Q: The target is a Uma2 family endonuclease from an unclassified Streptomyces.

Target sequence: MPASNAERSGPLEHQQFAVRMRNALEADARRATRDELQVEVETNVFFKPDKSSFLTPDFLVRRGLPGADAFADDTVLVGEVVSGPHNHRLDRRMYRYAEAGVPWYWQVELDPNKAWDVTAVRAYELFTVDQSGHTVKPLRPTAYVRVGEWEPGDLGIEFPEPFAMSVSWEDLAF

Starting minibinder: MSEEEKKQKAIRILLREYYFALRRGRKEDAEIALEFILYVSQNDEPVEESAEKHEKKSPYGARLAKLVREGLR

Structure prediction before any mutation:
Amino acid sequence: MPASNAERSGPLEHQQFAVRMRNALEADARRATRDELQVEVETNVFFKPDKSSFLTPDFLVRRGLPGADAFADDTVLVGEVVSGPHNHRLDRRMYRYAEAGVPWYWQVELDPNKAWDVTAVRAYELFTVDQSGHTVKPLRPTAYVRVGEWEPGDLGIEFPEPFAMSVSWEDLAF
Amino acid sequence: MSEEEKKQKAIRILLREYYFALRRGRKEDAEIALEFILYVSQNDEPVEESAEKHEKKSPYGARLAKLVREGLR
């Protein structure tokens, strides 16, 4: 049997989790907005109108009609599912979404050694500063800052942005 | 408390001050707070060194640095 693509392309459990998250967030998105929001999985987020540059987050929330392409300008949240040690590829993806101006970045941590239980969900908000004339300045003027974190000891995820969300751990459980 | 825990706590304190300044229409103060937040979030140096740098920038920066130090005790 050939080496599974889960060892190289990501575990199946990441994709299964992304679908659960999509289902949980879609219910809240429908209740909370007058704009049409789509919650999608495994969908390219295009950084340019000609579609020459993109990343594929595990899940996303965007404005627009069903079936439309997801462009960064219309994307309000991207989510990534992780289950291994921190690596620079994840940092580069995060920087790429920040450069594109995506307001929200979520990171979901799963533990393959504990039946793929969620160990943390982290919400990052995009901030930008004007650095004119400064002697003490950040490395980048636009960056994500962690503003929320939920762990299994909490009842679930309660968060007001980019829309009112209330997600139970039961909704996300395998 | 680990250095990462100190950074996250400092960021929470500074975010509270940032939103307070914004709600009061103090845009210059809000920008100073946000610079401090982004600096702490992006640099590997200890929070105390970041606080020392920001306290020298302005009177408001000194107030923020004091709040951070008090919150980390």
């Amino acid at each position: 049997m050939p080496a599974s693509n889960a060892e190289r392309s990501g575990p199946l459990e990441h994709q299964q989790f992304a679908v659960r998250m999509r289902n949980a967030l879609e219910a809240d998105a429908r209740r909370a907005t007058r704009d049409e929001l789509q919650v999608e999985v495994e969908t390219n987020v295009f950084f340019k109108p000609d579609k020459s540059s993109f990343l594929t987050p595990d899940f996303l929330v965007r404005r627009g009609l069903p079936g439309a392409d997801a462009f960064a300008d219309d994307t309000v949240l991207v989510g990534e599912v992780v289950s291994g040690p921190h690596n620079h590829r994840l940092d580069r993806r995060m920087y790429r979404y920040a450069e594109a101006g995506v307001p929200w970045y979520w990171q979901v941590e799963l533990d393959p050694n504990k039946a793929w239980d969620v160990t943390a969900v982290r919400a990052y908000e995009l901030f930008t500063v004007d650095q004119s004339g400064h002697t003490v300045k950040p490395l980048r003027p636009t960056a994500y800052v962690r503003v929320g974190e939920w762990e299994p000891g909490d009842l679930g995820i309660e968060f007001p942005e980019p829309f009112a969300m209330s997600v139970s751990w039961e909704d996300l459980a395998f | 408390m680990s250095e990462e825990e100190k950074k996250q706590k400092a960021i929470r304190i500074l975010l509270r001050e940032y939103y307070f300044a914004l709600r009061r229409g103090r845009k210059e103060d809000a920008e100073i707070a946000l610079e401090f937040i982004l600096y702490v979030s992006q640099n590997d140096e200890p929070v105390e060194e970041s606080a020392e740098k920001h306290e020298k920038k302005s009177p408001y920066g000194a107030r923020l640095a004091k709040l951070v130090r008090e919150g980390l005790r």

A: All structures and outcomes here are computed predictions, not assay measurements.

Q: The first round is E35G, in the binder's second helix. What does the glutamate touch, and what happens without it?

A: E35 rests against target V129 and H134 and hydrogen-bonds to that histidine. The mutant ranks far better and becomes the working design. G35 only grazes target V129, T135 and V136, but binder I32 now meets target H134 and T135, and binder L38 reaches target P141. Binder Y39 and K53 lose contact with target K137 and V136, respectively. Removing the side chain probably lets this target loop settle against the helix, which may be worth more than the hydrogen bond.

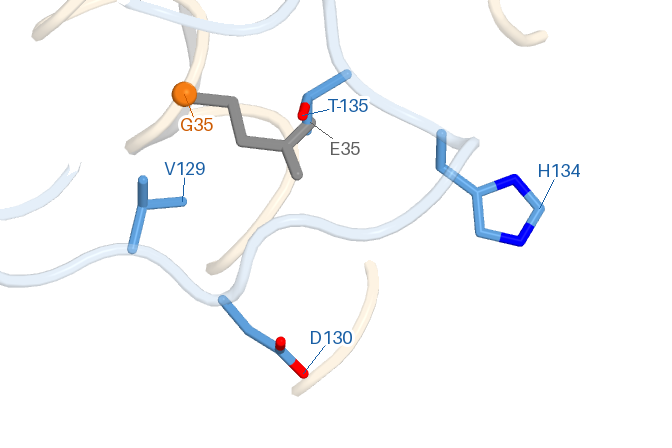
E35G, with the old side chain in gray, the new residue in orange and target V129, D130, H134 and T135 in blue. The close-ups each come from a single predicted structure, whose polar contacts are dashed; only those that persist from model to model count as bonds in the text.

Q: What about L15R, in the first helix?

A: L15 lies against target F127. Predicted affinity is higher with arginine, so the mutation is carried forward. R15 still touches F127, adds target V147 and forms a salt bridge with target E125. Arginine seems to suit a spot where its long stem can cover nonpolar residues while its tip reaches an acid. Elsewhere, binder E4 pairs with target R146, and binder I11 and I37 gain nonpolar contacts, while binder Q8 and K57 lose hydrogen bonds.

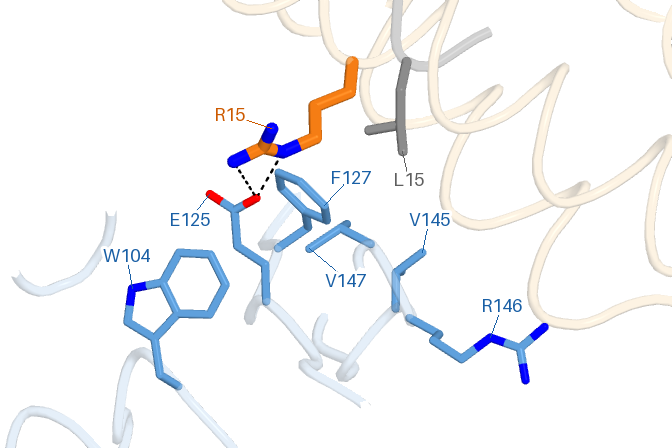
L15R, shown with target W104, E125, F127, V145, R146 and V147.

Q: Binder L34, in the second helix, sits against target F127 and V129. How does L34A fare?

A: It ranks better and joins E35G and L15R in the working design. A34 only brushes target F127 and T128, so added contacts do not explain the gain. The leucine may be too bulky where the helix meets this target strand.

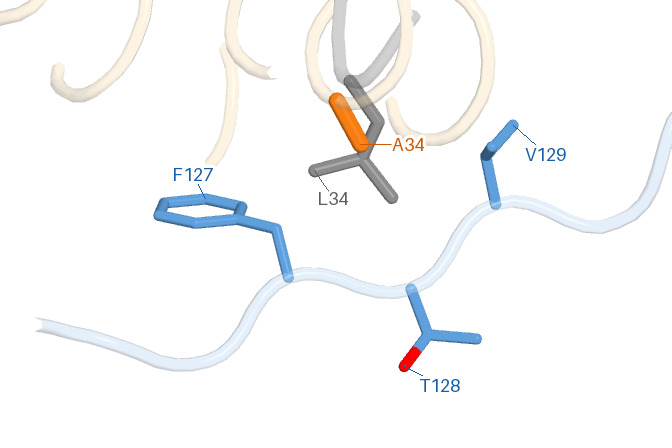
L34A beside target F127, T128 and V129.

Q: E4D shortens the first-helix residue that forms a salt bridge with target R146. Does the length matter?

A: The mutation is predicted to be neutral, and E4 stays. D4 makes the same salt bridge, which suggests that either acid can reach the flexible arginine.

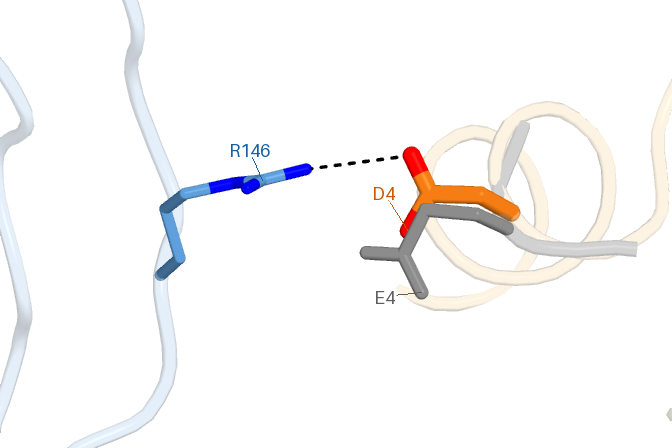
E4D with target R146.

Q: And the same substitution in the second helix, E28D?

A: E28 hydrogen-bonds to target H134. The ranking hardly moves, so the working design keeps glutamate. The shorter D28 has no consistent contact with the target, implying that this hydrogen bond contributes little.

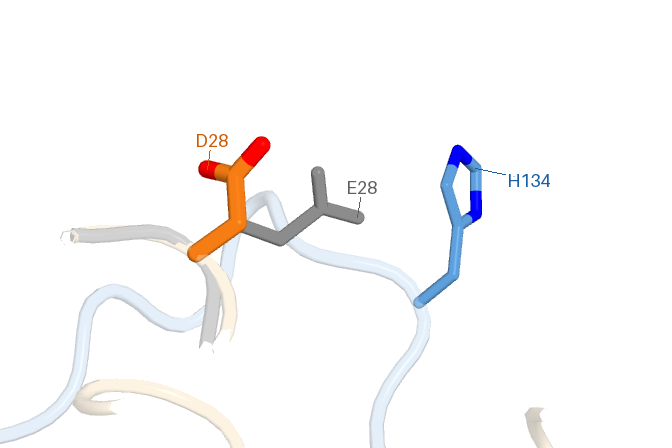
E28D near target H134.

Q: The next round is S41K, further along that helix, where the serine touches target V145. What is the result?

A: Predicted affinity is lower, and S41 is retained. K41 still touches V145, but binder E4 loses its salt bridge to target R146, and binder L38 loses target P141. Binder E31 trades a contact with target D130 for a hydrogen bond to H134, and binder Q42 gains contact with target L139. A long, charged side chain may fit poorly by the nonpolar valine and shift the surrounding interface.

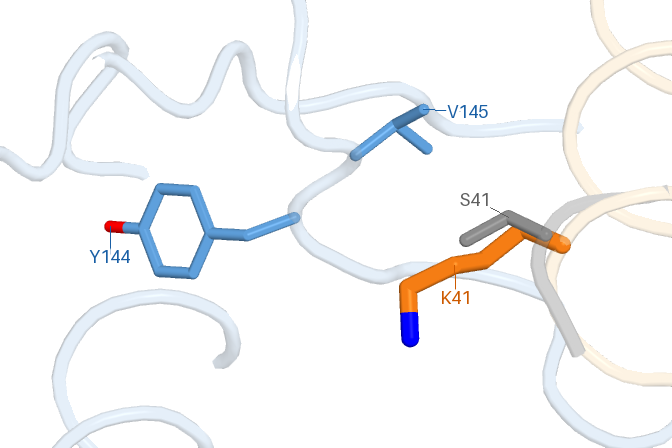
S41K next to target Y144 and V145.

Q: In the binder's first helix, Y19 leans on target E125 and hydrogen-bonds to it. What does Y19R do?

A: It ranks about level with the working design and is not adopted. R19 forms a salt bridge with a different target acid, E161, while binder R15 and E31 lose their packing against target F127 and D130, respectively. The gain and the losses plausibly cancel.

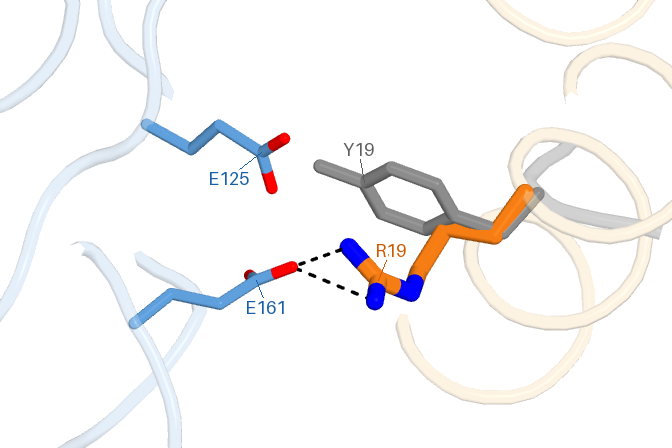
Y19R with target E125 and E161.

Q: How about E31D, in the second helix?

A: E31 contacts target V129 and D130 and hydrogen-bonds to the backbone of D130 and Q131. Predicted affinity is essentially unchanged, so E31 remains. D31 keeps the V129 contact and the bond to the D130 backbone, which appears to be enough for this part of the loop.

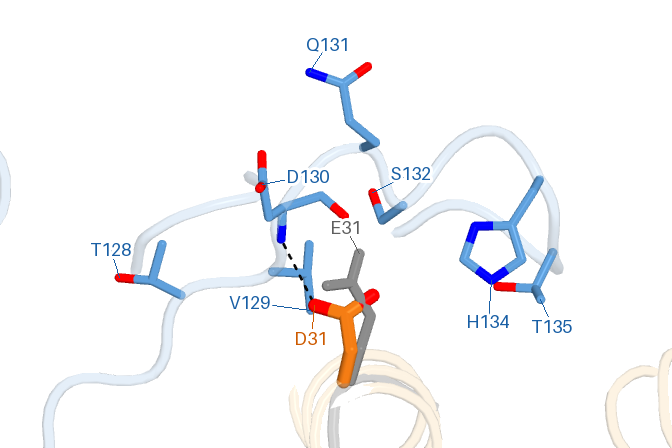
E31D among target residues including V129, D130, Q131 and H134.

Q: K53R changes a third-helix lysine that only skims target V136. Does arginine alter anything?

A: The two rank alike, and the lysine stays. R53 makes equally slight contact with V136, so the position probably lies too near the edge of the interface for this swap to register.

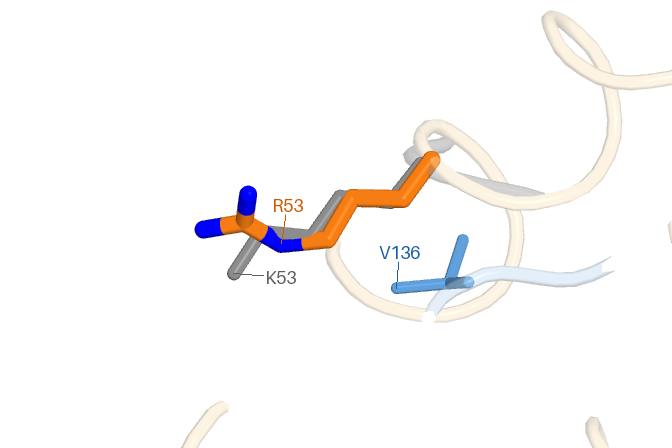
K53R near target V136.

Q: Binder I37, in the second helix, nestles against target F127 and V145. What happens with I37L?

A: The prediction is neutral, leaving I37 in place. L37 covers the same two residues. Binder E31 and K57 gain hydrogen bonds to the target loop, while binder E31 and L38 give up some packing. This nonpolar patch apparently accepts either branching pattern.

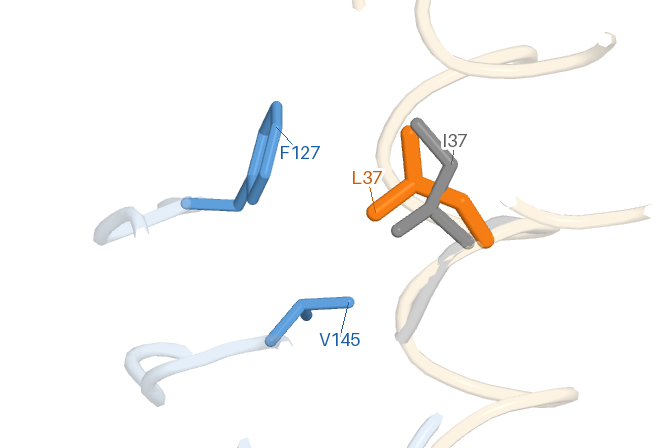
I37L against target F127 and V145.

Q: Y18D replaces a first-helix tyrosine that also lies against target F127. How does it rank?

A: Far worse, so the working design keeps Y18. D18 scarcely reaches F127. The likely cost is the loss of aromatic packing, compounded by placing a charge beside a nonpolar ring that cannot compensate for it.

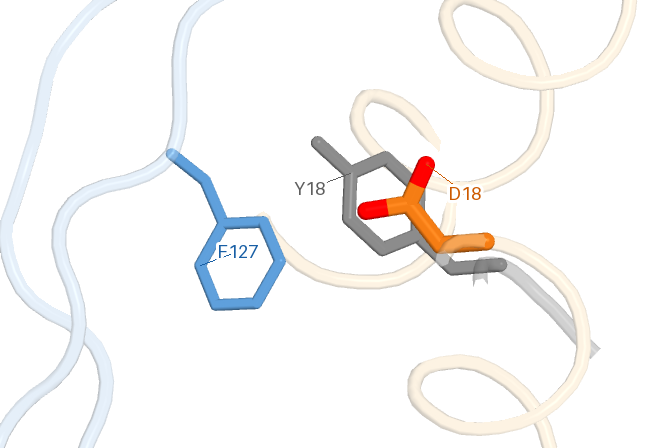
Y18D beside target F127.

Q: In the binder's third helix, K57 touches target V136. What comes of K57Y?

A: There is no appreciable change in predicted affinity, and the mutation is set aside. Y57 contacts target T135 as well as V136, but covering more of the loop here seems to add little.

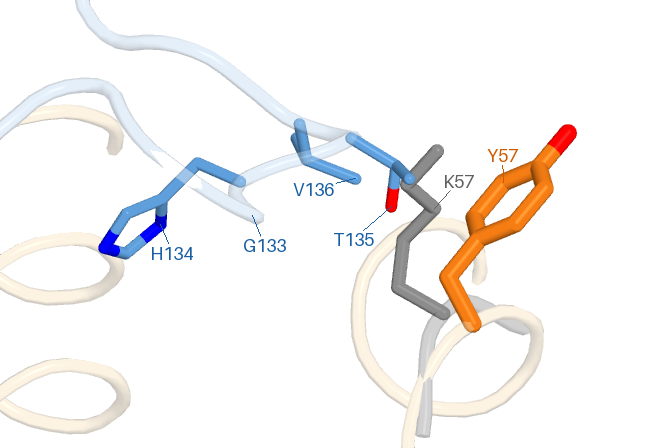
K57Y with target G133, H134, T135 and V136.

Q: And G71A, in the fourth helix?

A: G71 has no stable contact with the target. The variant ranks about the same, so glycine stays. A71 has none either, as expected for a position away from the interface.

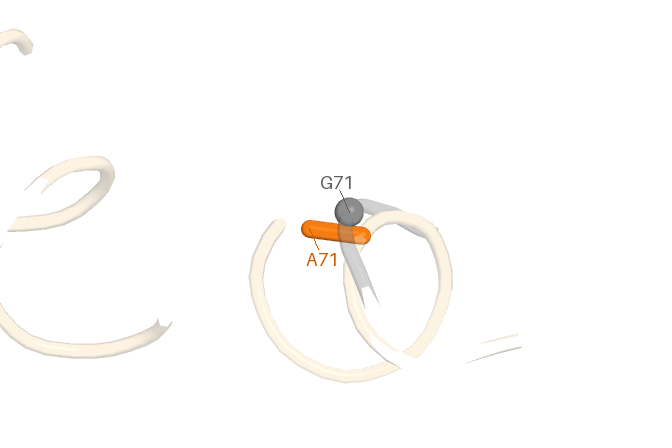
G71A, with no target residue close enough to be drawn.

Q: K57A trims away most of the lysine that rests on target V136. What is the effect?

A: It is predicted to be neutral and is not kept. A57 makes only glancing contact with target T135 and V136, while binder E31 exchanges packing against target D130 for a hydrogen bond to H134. The lysine's contact looks dispensable.

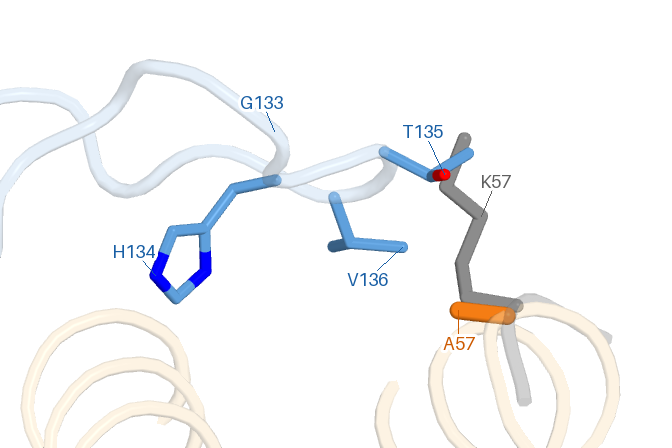
K57A facing target G133, H134, T135 and V136.

Q: What if that lysine beside target V136 becomes arginine, K57R?

A: The ranking again holds steady, and K57 remains. R57 only grazes V136. With lysine, tyrosine, alanine and arginine all comparable, neither size nor positive charge seems important here.

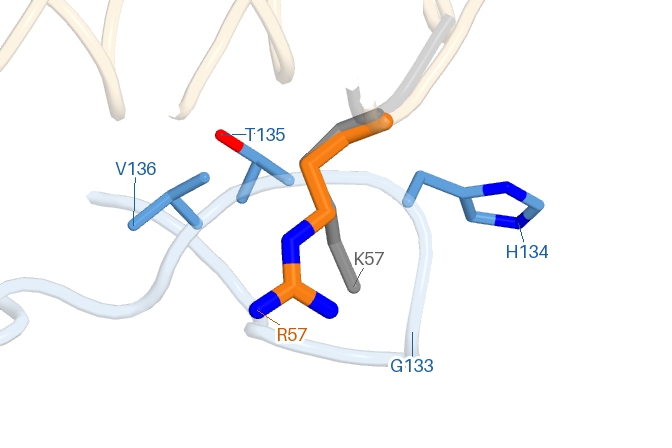
K57R alongside target G133, H134, T135 and V136.

Q: A34S adds a hydroxyl to the second-helix alanine that brushes target F127 and T128. How does this round go?

A: Predicted affinity is about the same, so A34 is retained. S34 hydrogen-bonds to the backbone of target T128, and binder L38 and K57 pick up contacts with target T128 and H134, respectively. Since serine matches alanine and alanine outranks leucine, small size probably matters more than the extra bond.

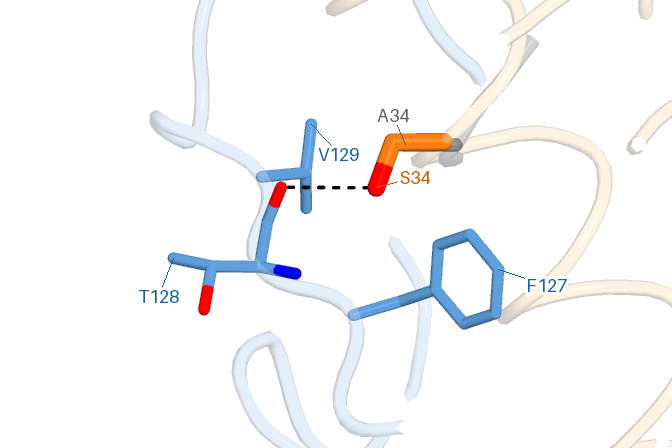
A34S with target F127, T128 and V129.

Q: Which design ranks best overall?

A: The one carrying E35G, L15R and L34A. It ranks far better than the start, and its interface is predicted with confidence.

Final sequence: MSEEEKKQKAIRILRREYYFALRRGRKEDAEIAAGFILYVSQNDEPVEESAEKHEKKSPYGARLAKLVREGLR

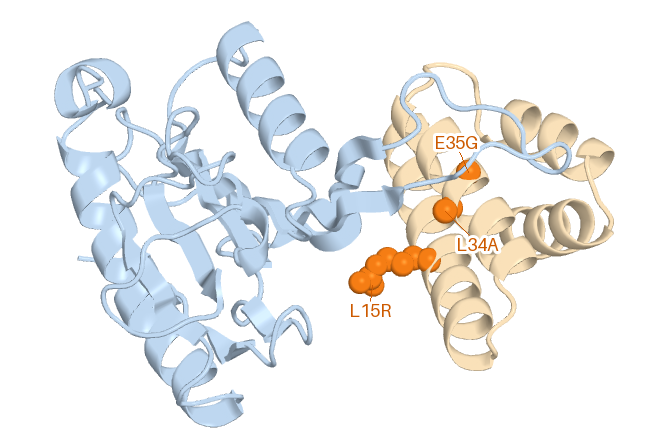
The whole final complex, with the target in pale blue, the binder in pale orange and the side chains that differ from the start as orange spheres.

Q: So what does this target want from a binder?

A: The predictions favor nonpolar cover for the target's strand residues F127, V145 and V147. On the binder, that means tyrosine at 18, isoleucine or leucine at 37, and arginine at 15, which also pairs with target E125. They also favor small side chains where the second helix meets the target stretch from F127 to V136: glycine at 35, and alanine or serine at 34.

In the modelled complex, binder L38 spans target F127, V129, P138, P141 and A143, and binder Q42 hydrogen-bonds to the backbone of target L139 and R140. Binder I11 touches target V145, binder I32 meets target H134, and binder Y39 and H54 rest on target V136. No round varies these positions, so their preferences remain open.

The substitutions tried at binder positions 4, 19, 28, 31, 53, 57 and 71 make little difference, even when a hydrogen bond or salt bridge comes or goes. The predictions disfavor aspartate at 18, lysine in place of serine at 41, and the larger starting residues at 34 and 35.